Engineer: The target is the Phage-Barnase-EndoU-ColicinE5/D-RelE like nuclease 3 domain-containing protein from Eubacteriales.

Target sequence: MKKVNKLDDNTFKDNSKAVSIGVINSKLITLVKDLNPNIAQNMIAGTDIIFWKNRIKHIQKHISDFDSPEQFKQCFENIPSIISNPDFISTNPKDSSISFIKKQSKNTSVAVRISNDGKASFRTMYPLRDSQLNNYIENSRAKAI

Starting minibinder, 63 residues: GFTYDELYAILWTLKKRAKSLQKQLREGTGGSPSRIRKTIATLEYLSEKVENKIVRYFNGEHN

This is the structural model for those sequences.
Amino acid sequence: MKKVNKLDDNTFKDNSKAVSIGVINSKLITLVKDLNPNIAQNMIAGTDIIFWKNRIKHIQKHISDFDSPEQFKQCFENIPSIISNPDFISTNPKDSSISFIKKQSKNTSVAVRISNDGKASFRTMYPLRDSQLNNYIENSRAKAI
Amino acid sequence: GFTYDELYAILWTLKKRAKSLQKQLREGTGGSPSRIRKTIATLEYLSEKVENKIVRYFNGEHN
Repeated sequence: MKKVNKLDDNTFKDNSKAVSIGVINSKLITLVKDLNPNIAQNMIAGTDIIFWKNRIKHIQKHISDFDSPEQFKQCFENIPSIISNPDFISTNPKDSSISFIKKQSKNTSVAVRISNDGKASFRTMYPLRDSQLNNYIENSRAKAI
Repeated sequence: GFTYDELYAILWTLKKRAKSLQKQLREGTGGSPSRIRKTIATLEYLSEKVENKIVRYFNGEHN
């Protein structure tokens, strides 16, 4: 599967239906185990984190949550970088998603779904205010890396 | 046709305006609720068309 460091407008010109935007590693599994052992038990080290082309329409619905179309585009293109070098990891106790959080000019959360068989795929991207991130940390939903 | 960057600019603008109008409905501050709902419906329709154009762009089907 093609691995990409940036989701630009050339990413799918080769007619690929999906690309790898990251890999589940043992460090991530350990961090997630501390937050939500039910998610961690399904994670398999070495698994590609897949961005399906058909998710492009879905993520567009969050575009108005950003301060400009350029800010949205920059955050979207940098999803693989956010996954490879997040500042925080969080989980929701009620679902099977891991969020990769990057502190930057517009704090960005990238949600990845872990299925019961260990497959990992991009779910969504949205901005976070500093107050939202601080609340996650205070409620033990997010952990610093 | 529109470029990739222009499509995102159009979509952002349409969705920002729809979000602002939805806020006006919730707060009762925008005048005629019937007119506001009609405008939101138009913006959502146009937004769907632009979203589909962006998808076609990634499929190599744009023009």

How does it sit?

Analyst: Two binder helices meet the target. The first lies against target Ile63, the Phe66 to Ser68 loop and Lys73. The second runs along target Lys53 to Gln60 and reaches the loop bearing Asp9. All structures and outcomes here are computed, with no experiment to confirm them.

Engineer: The first trial mutates binder phenylalanine 58 to tyrosine. The original ring rests on target Asp9, Phe12 and Ile56.

Analyst: Predicted affinity is lower. Tyrosine keeps those partners and adds target Asp8, Phe76 and a backbone hydrogen bond with Lys13. The contacts don't explain the drop, but a hydroxyl may be costly in this largely nonpolar spot.

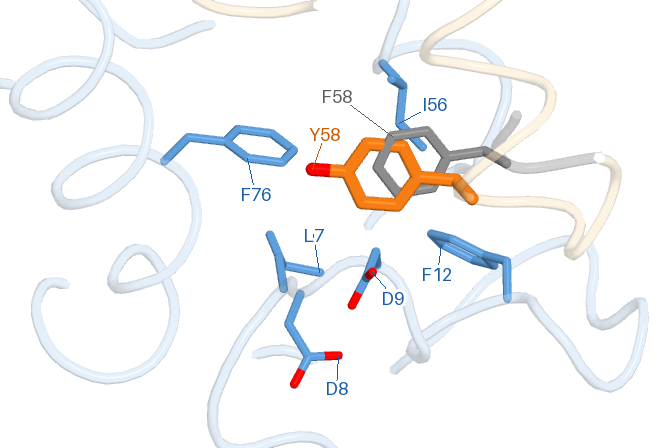
Phenylalanine 58 to tyrosine near target Phe12 and Ile56, with the old side chain gray, the new one orange and target residues blue. The close-ups each come from a single predicted structure, whose polar contacts are dashed; the discussion ignores those that don't recur across predictions.

Engineer: What about leucine 11 to methionine? The leucine lies against target Gln60 and Ile63.

Analyst: The modelled interaction gets weaker. Methionine retains only Ile63, so branched leucine probably fills the space better.

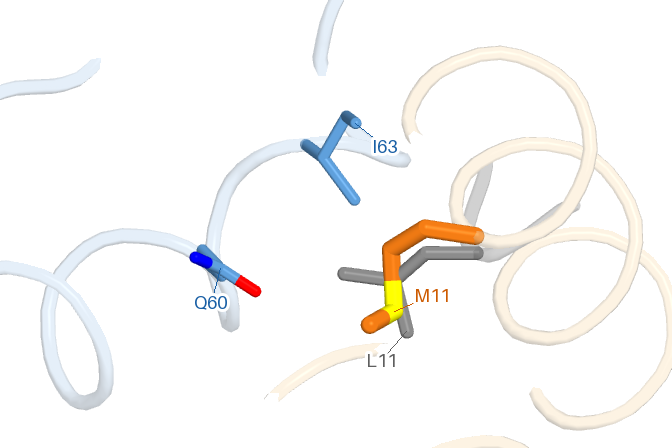
Leucine 11 to methionine beside target Gln60 and Ile63.

Engineer: Asparagine 52 to aspartate, where the amide hydrogen-bonds to target Lys57?

Analyst: It scores level with the start. A salt bridge replaces the hydrogen bond, apparently an even trade.

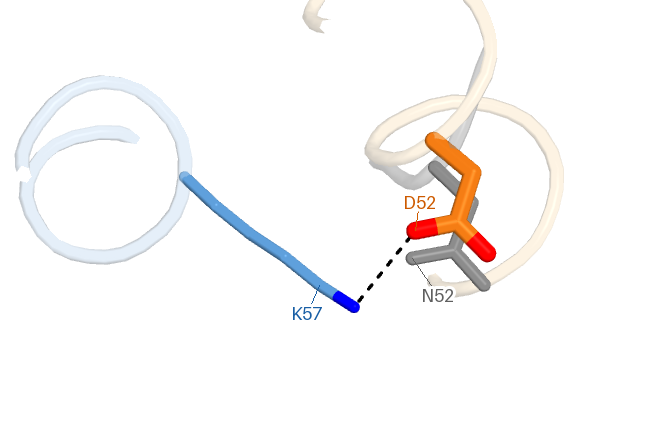
Asparagine 52 to aspartate beside target Lys57.

Engineer: Tryptophan 12 to asparagine? The ring covers target Ile63, Asp67, Ser68 and Pro69, and hydrogen-bonds to the Phe66 backbone.

Analyst: Predicted affinity is far lower, and the binder can no longer be placed reliably. A small polar group likely cannot replace that broad surface.

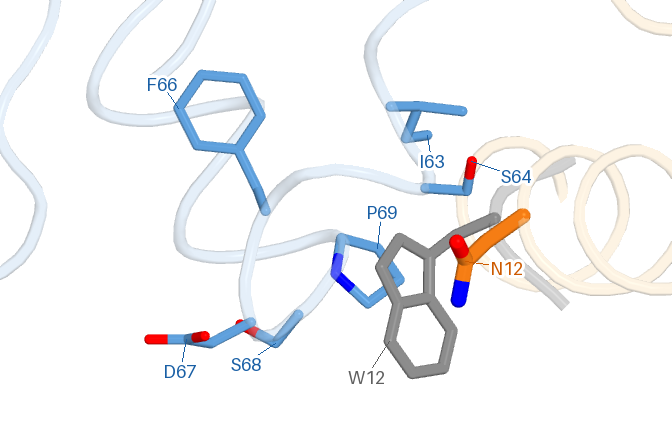
Tryptophan 12 to asparagine near target Ile63 and Pro69.

Engineer: Tyrosine 8 to methionine, replacing a ring that leans on target Ile63 and Phe72?

Analyst: The modelled interaction holds steady. Methionine keeps both and reaches target Lys73, suggesting that a ring is optional here.

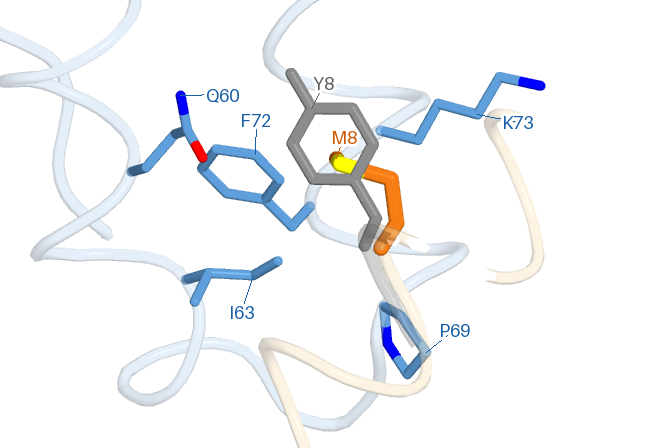
Tyrosine 8 to methionine near target Ile63, Phe72 and Lys73.

Engineer: Tyrosine 57 to histidine? That tyrosine only grazes target Asp9.

Analyst: This scores above the start and becomes the best design so far. His57 sits against Asp9 and hydrogen-bonds to it, while binder Phe58 loses target Phe12. A smaller polar side chain may suit this acidic neighbor.

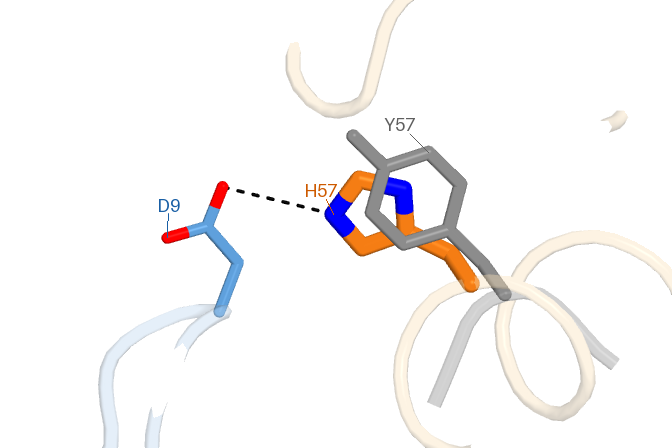
Tyrosine 57 to histidine beside target Asp9.

Engineer: With His57 carried forward, what of alanine 18 to aspartate? The alanine has no lasting target contact.

Analyst: Predicted affinity is about the same. Aspartate finds no partner either, so this position probably lies outside the interface.

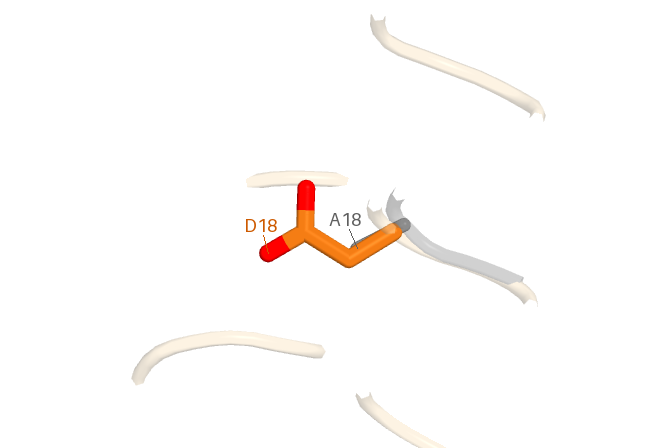
Alanine 18 to aspartate, with no target residue close enough to show.

Engineer: And asparagine 52 to aspartate in this background, where the amide still bonds to target Lys57?

Analyst: It scores level with the best design so far. The salt bridge forms again, its attraction perhaps offset by the cost of shedding water.

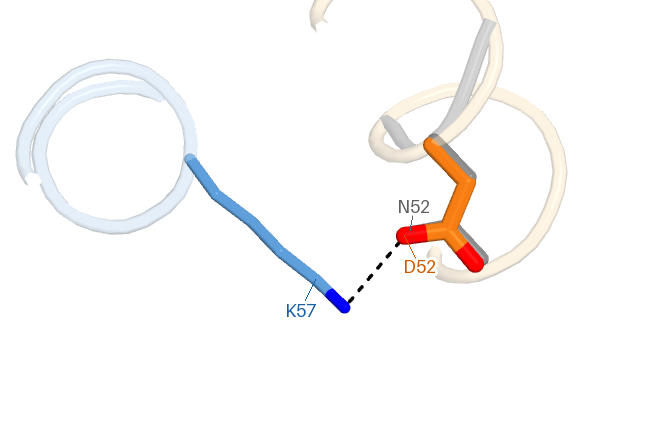
Asparagine 52 to aspartate next to target Lys57.

Engineer: Asparagine 59 to leucine, at the hydrogen bond to target Lys53?

Analyst: The modelled interaction gets weaker. Leucine rests on Lys53 but cannot hydrogen-bond through its side chain. Binder His57 also loses target Asp9, although Phe58 gains target Asp8. This end of the helix seems to benefit from polar pairing.

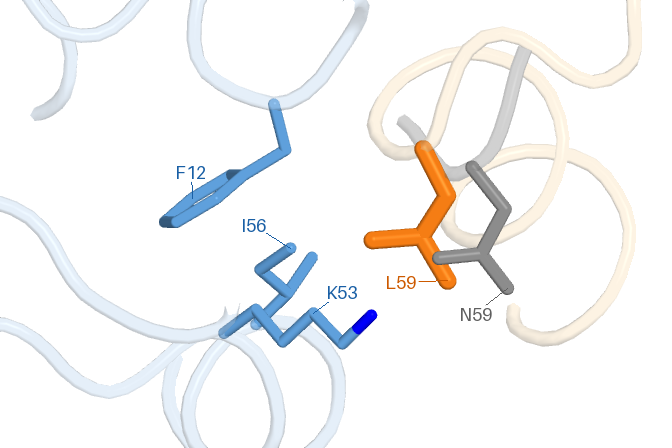
Asparagine 59 to leucine near target Phe12, Lys53 and Ile56.

Engineer: Lysine 16 to arginine? The lysine touches target Ser64 and hydrogen-bonds to its backbone.

Analyst: Predicted affinity hardly moves. Arginine does both jobs, as another long hydrogen-bond donor might.

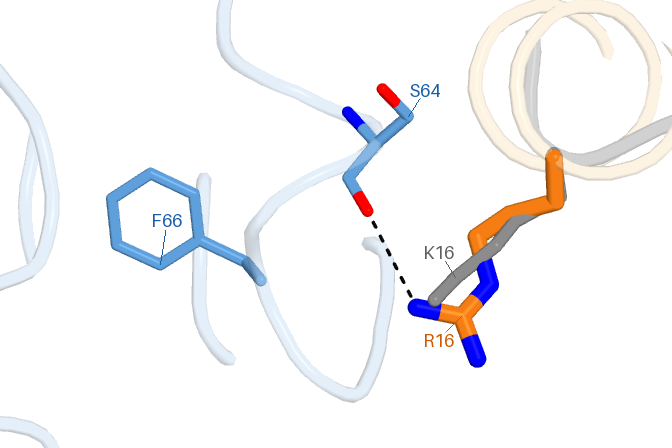
Lysine 16 to arginine near target Ser64 and Phe66.

Engineer: Tyrosine 4 to leucine, where the ring lies on target Asp9 and Lys73?

Analyst: The modelled interaction gets stronger, making this the best design so far. Leu4 merely brushes Asp9, and binder His57 stops packing against that residue, while binder Glu51 gains a backbone hydrogen bond to target Gln60. Removing bulk may let the helices settle differently, but the contacts give no clear explanation.

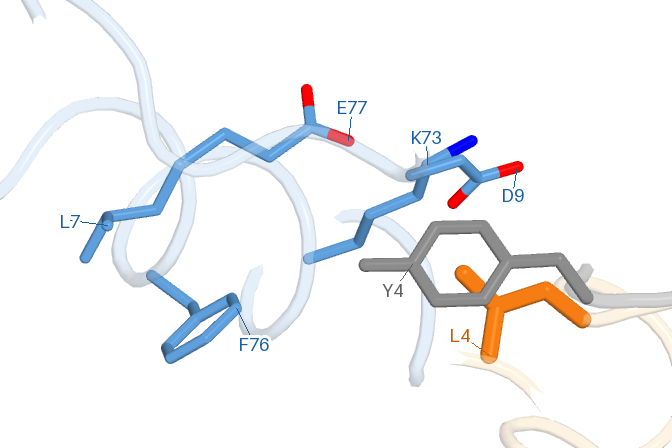
Tyrosine 4 to leucine near target Asp9, Lys73 and Phe76.

Engineer: Keeping Leu4 and His57, how does lysine 15 to serine fare? The lysine leans on target Ile63.

Analyst: Predicted affinity is essentially unchanged. Serine only skims target Ile63 and Ser64. Binder Lys19 gains a hydrogen bond to Ser64 and Glu51 loses its new one, which may balance out.

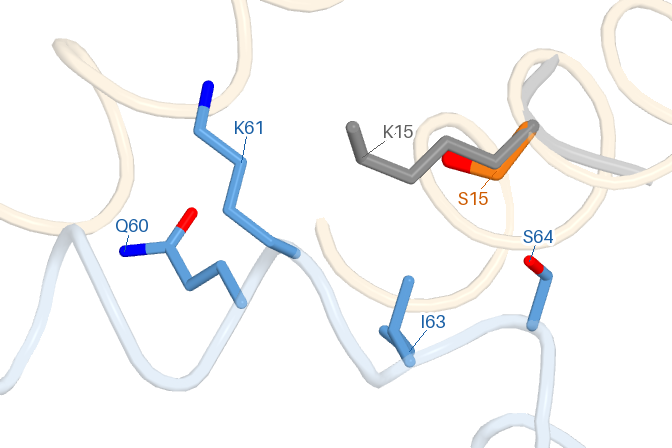
Lysine 15 to serine near target Ile63 and Ser64.

Engineer: Lysine 16 to arginine on this design, with the lysine still holding target Ser64?

Analyst: Again it scores level. Arginine preserves the packing and backbone bond, and binder Asp5 now packs against target Lys73. The two basic residues look interchangeable.

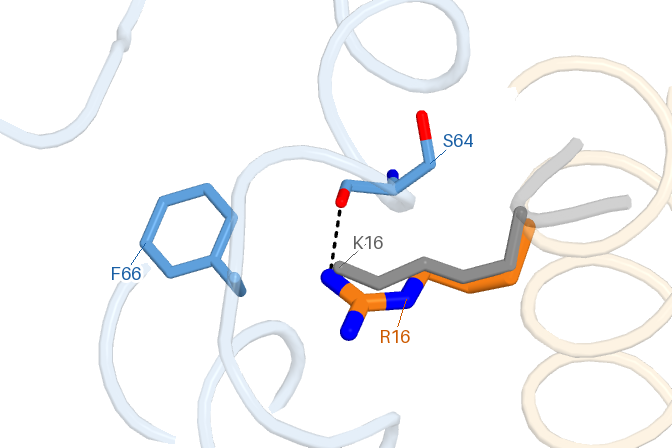
Lysine 16 to arginine beside target Ser64 and Phe66.

Engineer: Tyrosine 8 to leucine? The ring now touches target Ile63, Phe72 and Lys73.

Analyst: The modelled interaction stays about the same. Leucine keeps all three, and binder His57 takes over from Phe58 against target Asp9. A nonpolar side chain with enough reach seems sufficient.

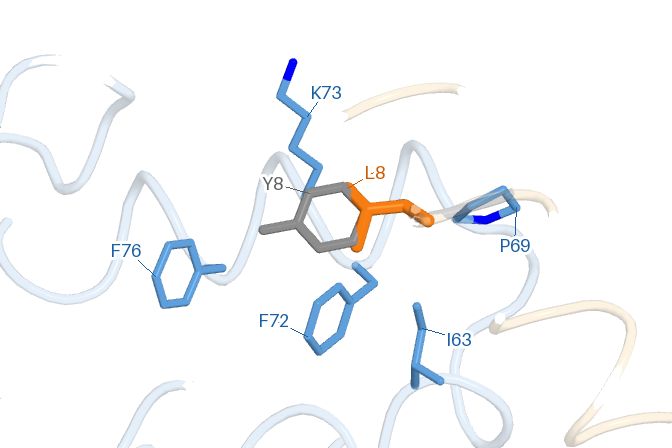
Tyrosine 8 to leucine near target Ile63, Phe72 and Lys73.

Engineer: And tyrosine 8 to valine, starting from those same three contacts?

Analyst: That scores below the best design so far. Valine trades all three for target Pro69, while binder Leu4 picks up target Lys73 and binder Ala9 meets Pro69. Valine is probably too short for the patch that methionine and leucine reach.

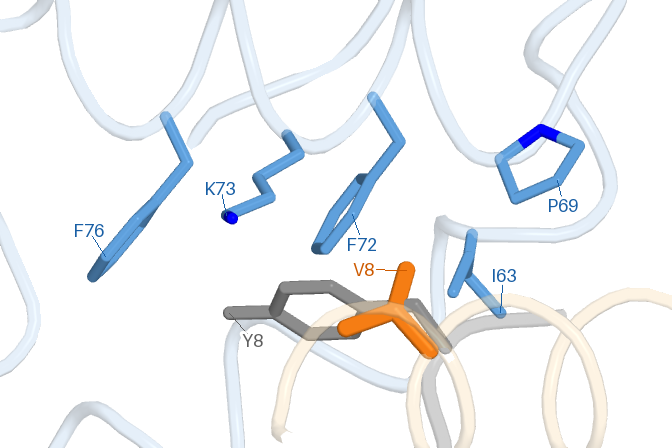
Tyrosine 8 to valine near target Ile63, Pro69 and Phe72.

Engineer: Histidine 57 to glutamine? By now the histidine is only just in contact with target Asp9.

Analyst: Predicted affinity is similar. Glutamine's touch is equally light, so histidine's earlier hydrogen bond appears unnecessary in this background.

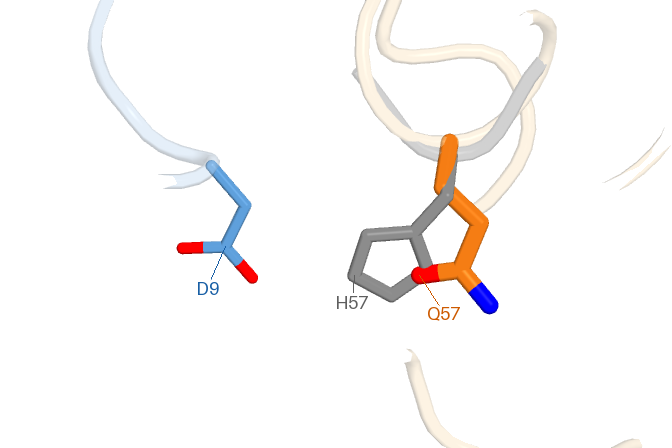
Histidine 57 to glutamine beside target Asp9.

Engineer: Phenylalanine 58 to glutamine, with the ring now against target Asp9, Ile56 and Phe76?

Analyst: The modelled interaction gets much weaker. Glutamine keeps only Ile56, and binder Glu51 loses its backbone bond to target Gln60. Together with the tyrosine result, this suggests a need for nonpolar bulk without a polar tip.

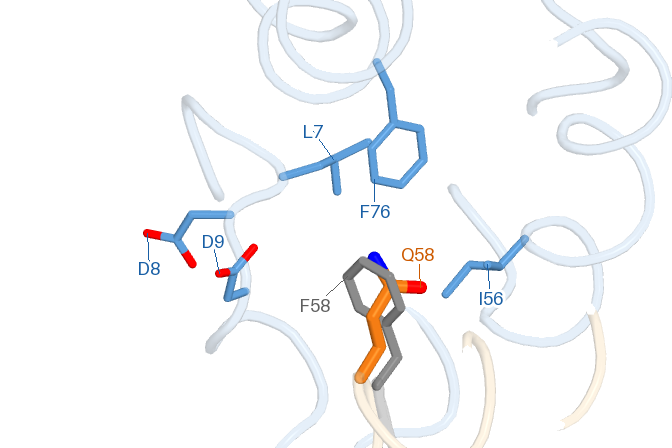
Phenylalanine 58 to glutamine near target Asp9, Ile56 and Phe76.

Engineer: Tryptophan 12 to leucine? The ring still spans target Ile63 and the stretch from Phe66 to Pro69.

Analyst: Predicted affinity is lower. Leucine holds Ile63, Ser68 and Pro69 but loses Asp67 and the bond to Phe66. Binder Glu51's backbone bond goes too. Leucine likely covers too little of the loop.

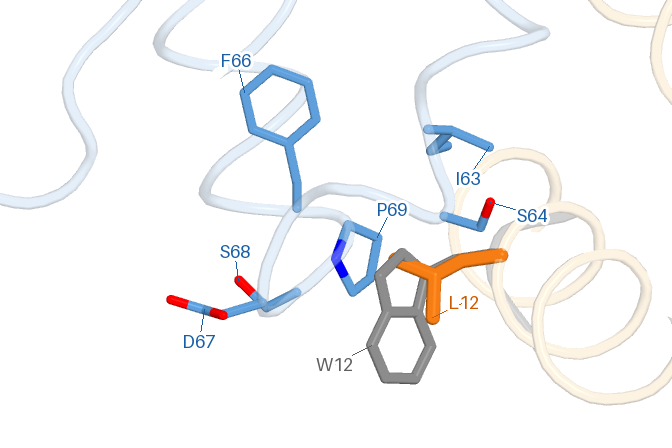
Tryptophan 12 to leucine near target Ile63, Asp67 and Pro69.

Engineer: Tryptophan 12 to phenylalanine, at that same site?

Analyst: It scores level with the best design so far. Phenylalanine keeps all the packing partners and adds target Ser64, without the bond to Phe66. Binder Lys19 gains a hydrogen bond to the Ser64 backbone, while Glu51 loses its backbone bond. A broad aromatic face seems to matter more than tryptophan's hydrogen bond.

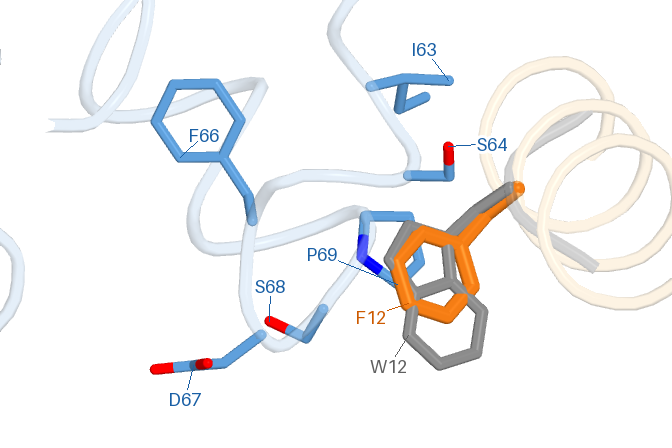
Tryptophan 12 to phenylalanine near target Ile63, Ser64 and Pro69.

Engineer: Which design comes out best overall?

Analyst: The one with two mutations, tyrosine 57 to histidine and tyrosine 4 to leucine. Its predicted affinity is far higher than the start's, and its interface is modelled with confidence.

Final sequence: GFTLDELYAILWTLKKRAKSLQKQLREGTGGSPSRIRKTIATLEYLSEKVENKIVRHFNGEHN

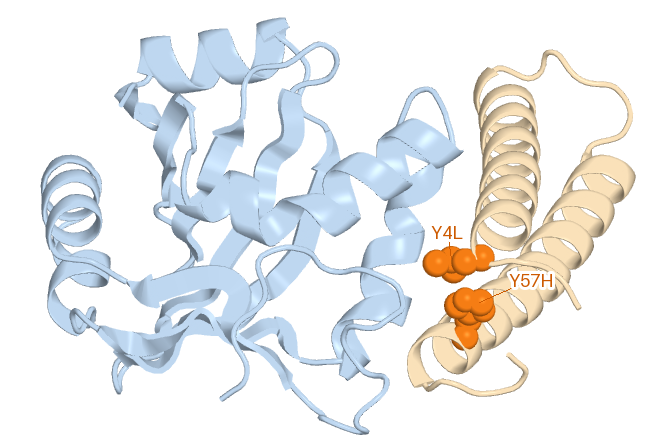
The final complex, with the target pale blue, the binder pale orange and the changed side chains as orange spheres.

Engineer: What does this target want from a binder?

Analyst: The predictions favor two aromatic anchors: tryptophan or phenylalanine at binder position 12, over target Ile63 and the neighboring loop, and phenylalanine at 58, against target Ile56 and Phe76. Supporting them are leucine at binder position 11 and tyrosine, methionine or leucine at 8.

Among polar contacts, they favor binder Asn59 facing target Lys53, and accept asparagine or aspartate at 52 and lysine or arginine at 16. The salt bridges from binder Asp5, Lys19 and Glu48 to target Lys73, Asp65 and Lys57 persist, though no trial mutates those residues. Near target Asp9, smaller side chains do better than tyrosine: leucine at binder position 4, and histidine or glutamine at 57.

The choices to avoid, by these predictions, are nonaromatic residues at 12, polar groups at 58, valine at 8, methionine at 11 and leucine at 59.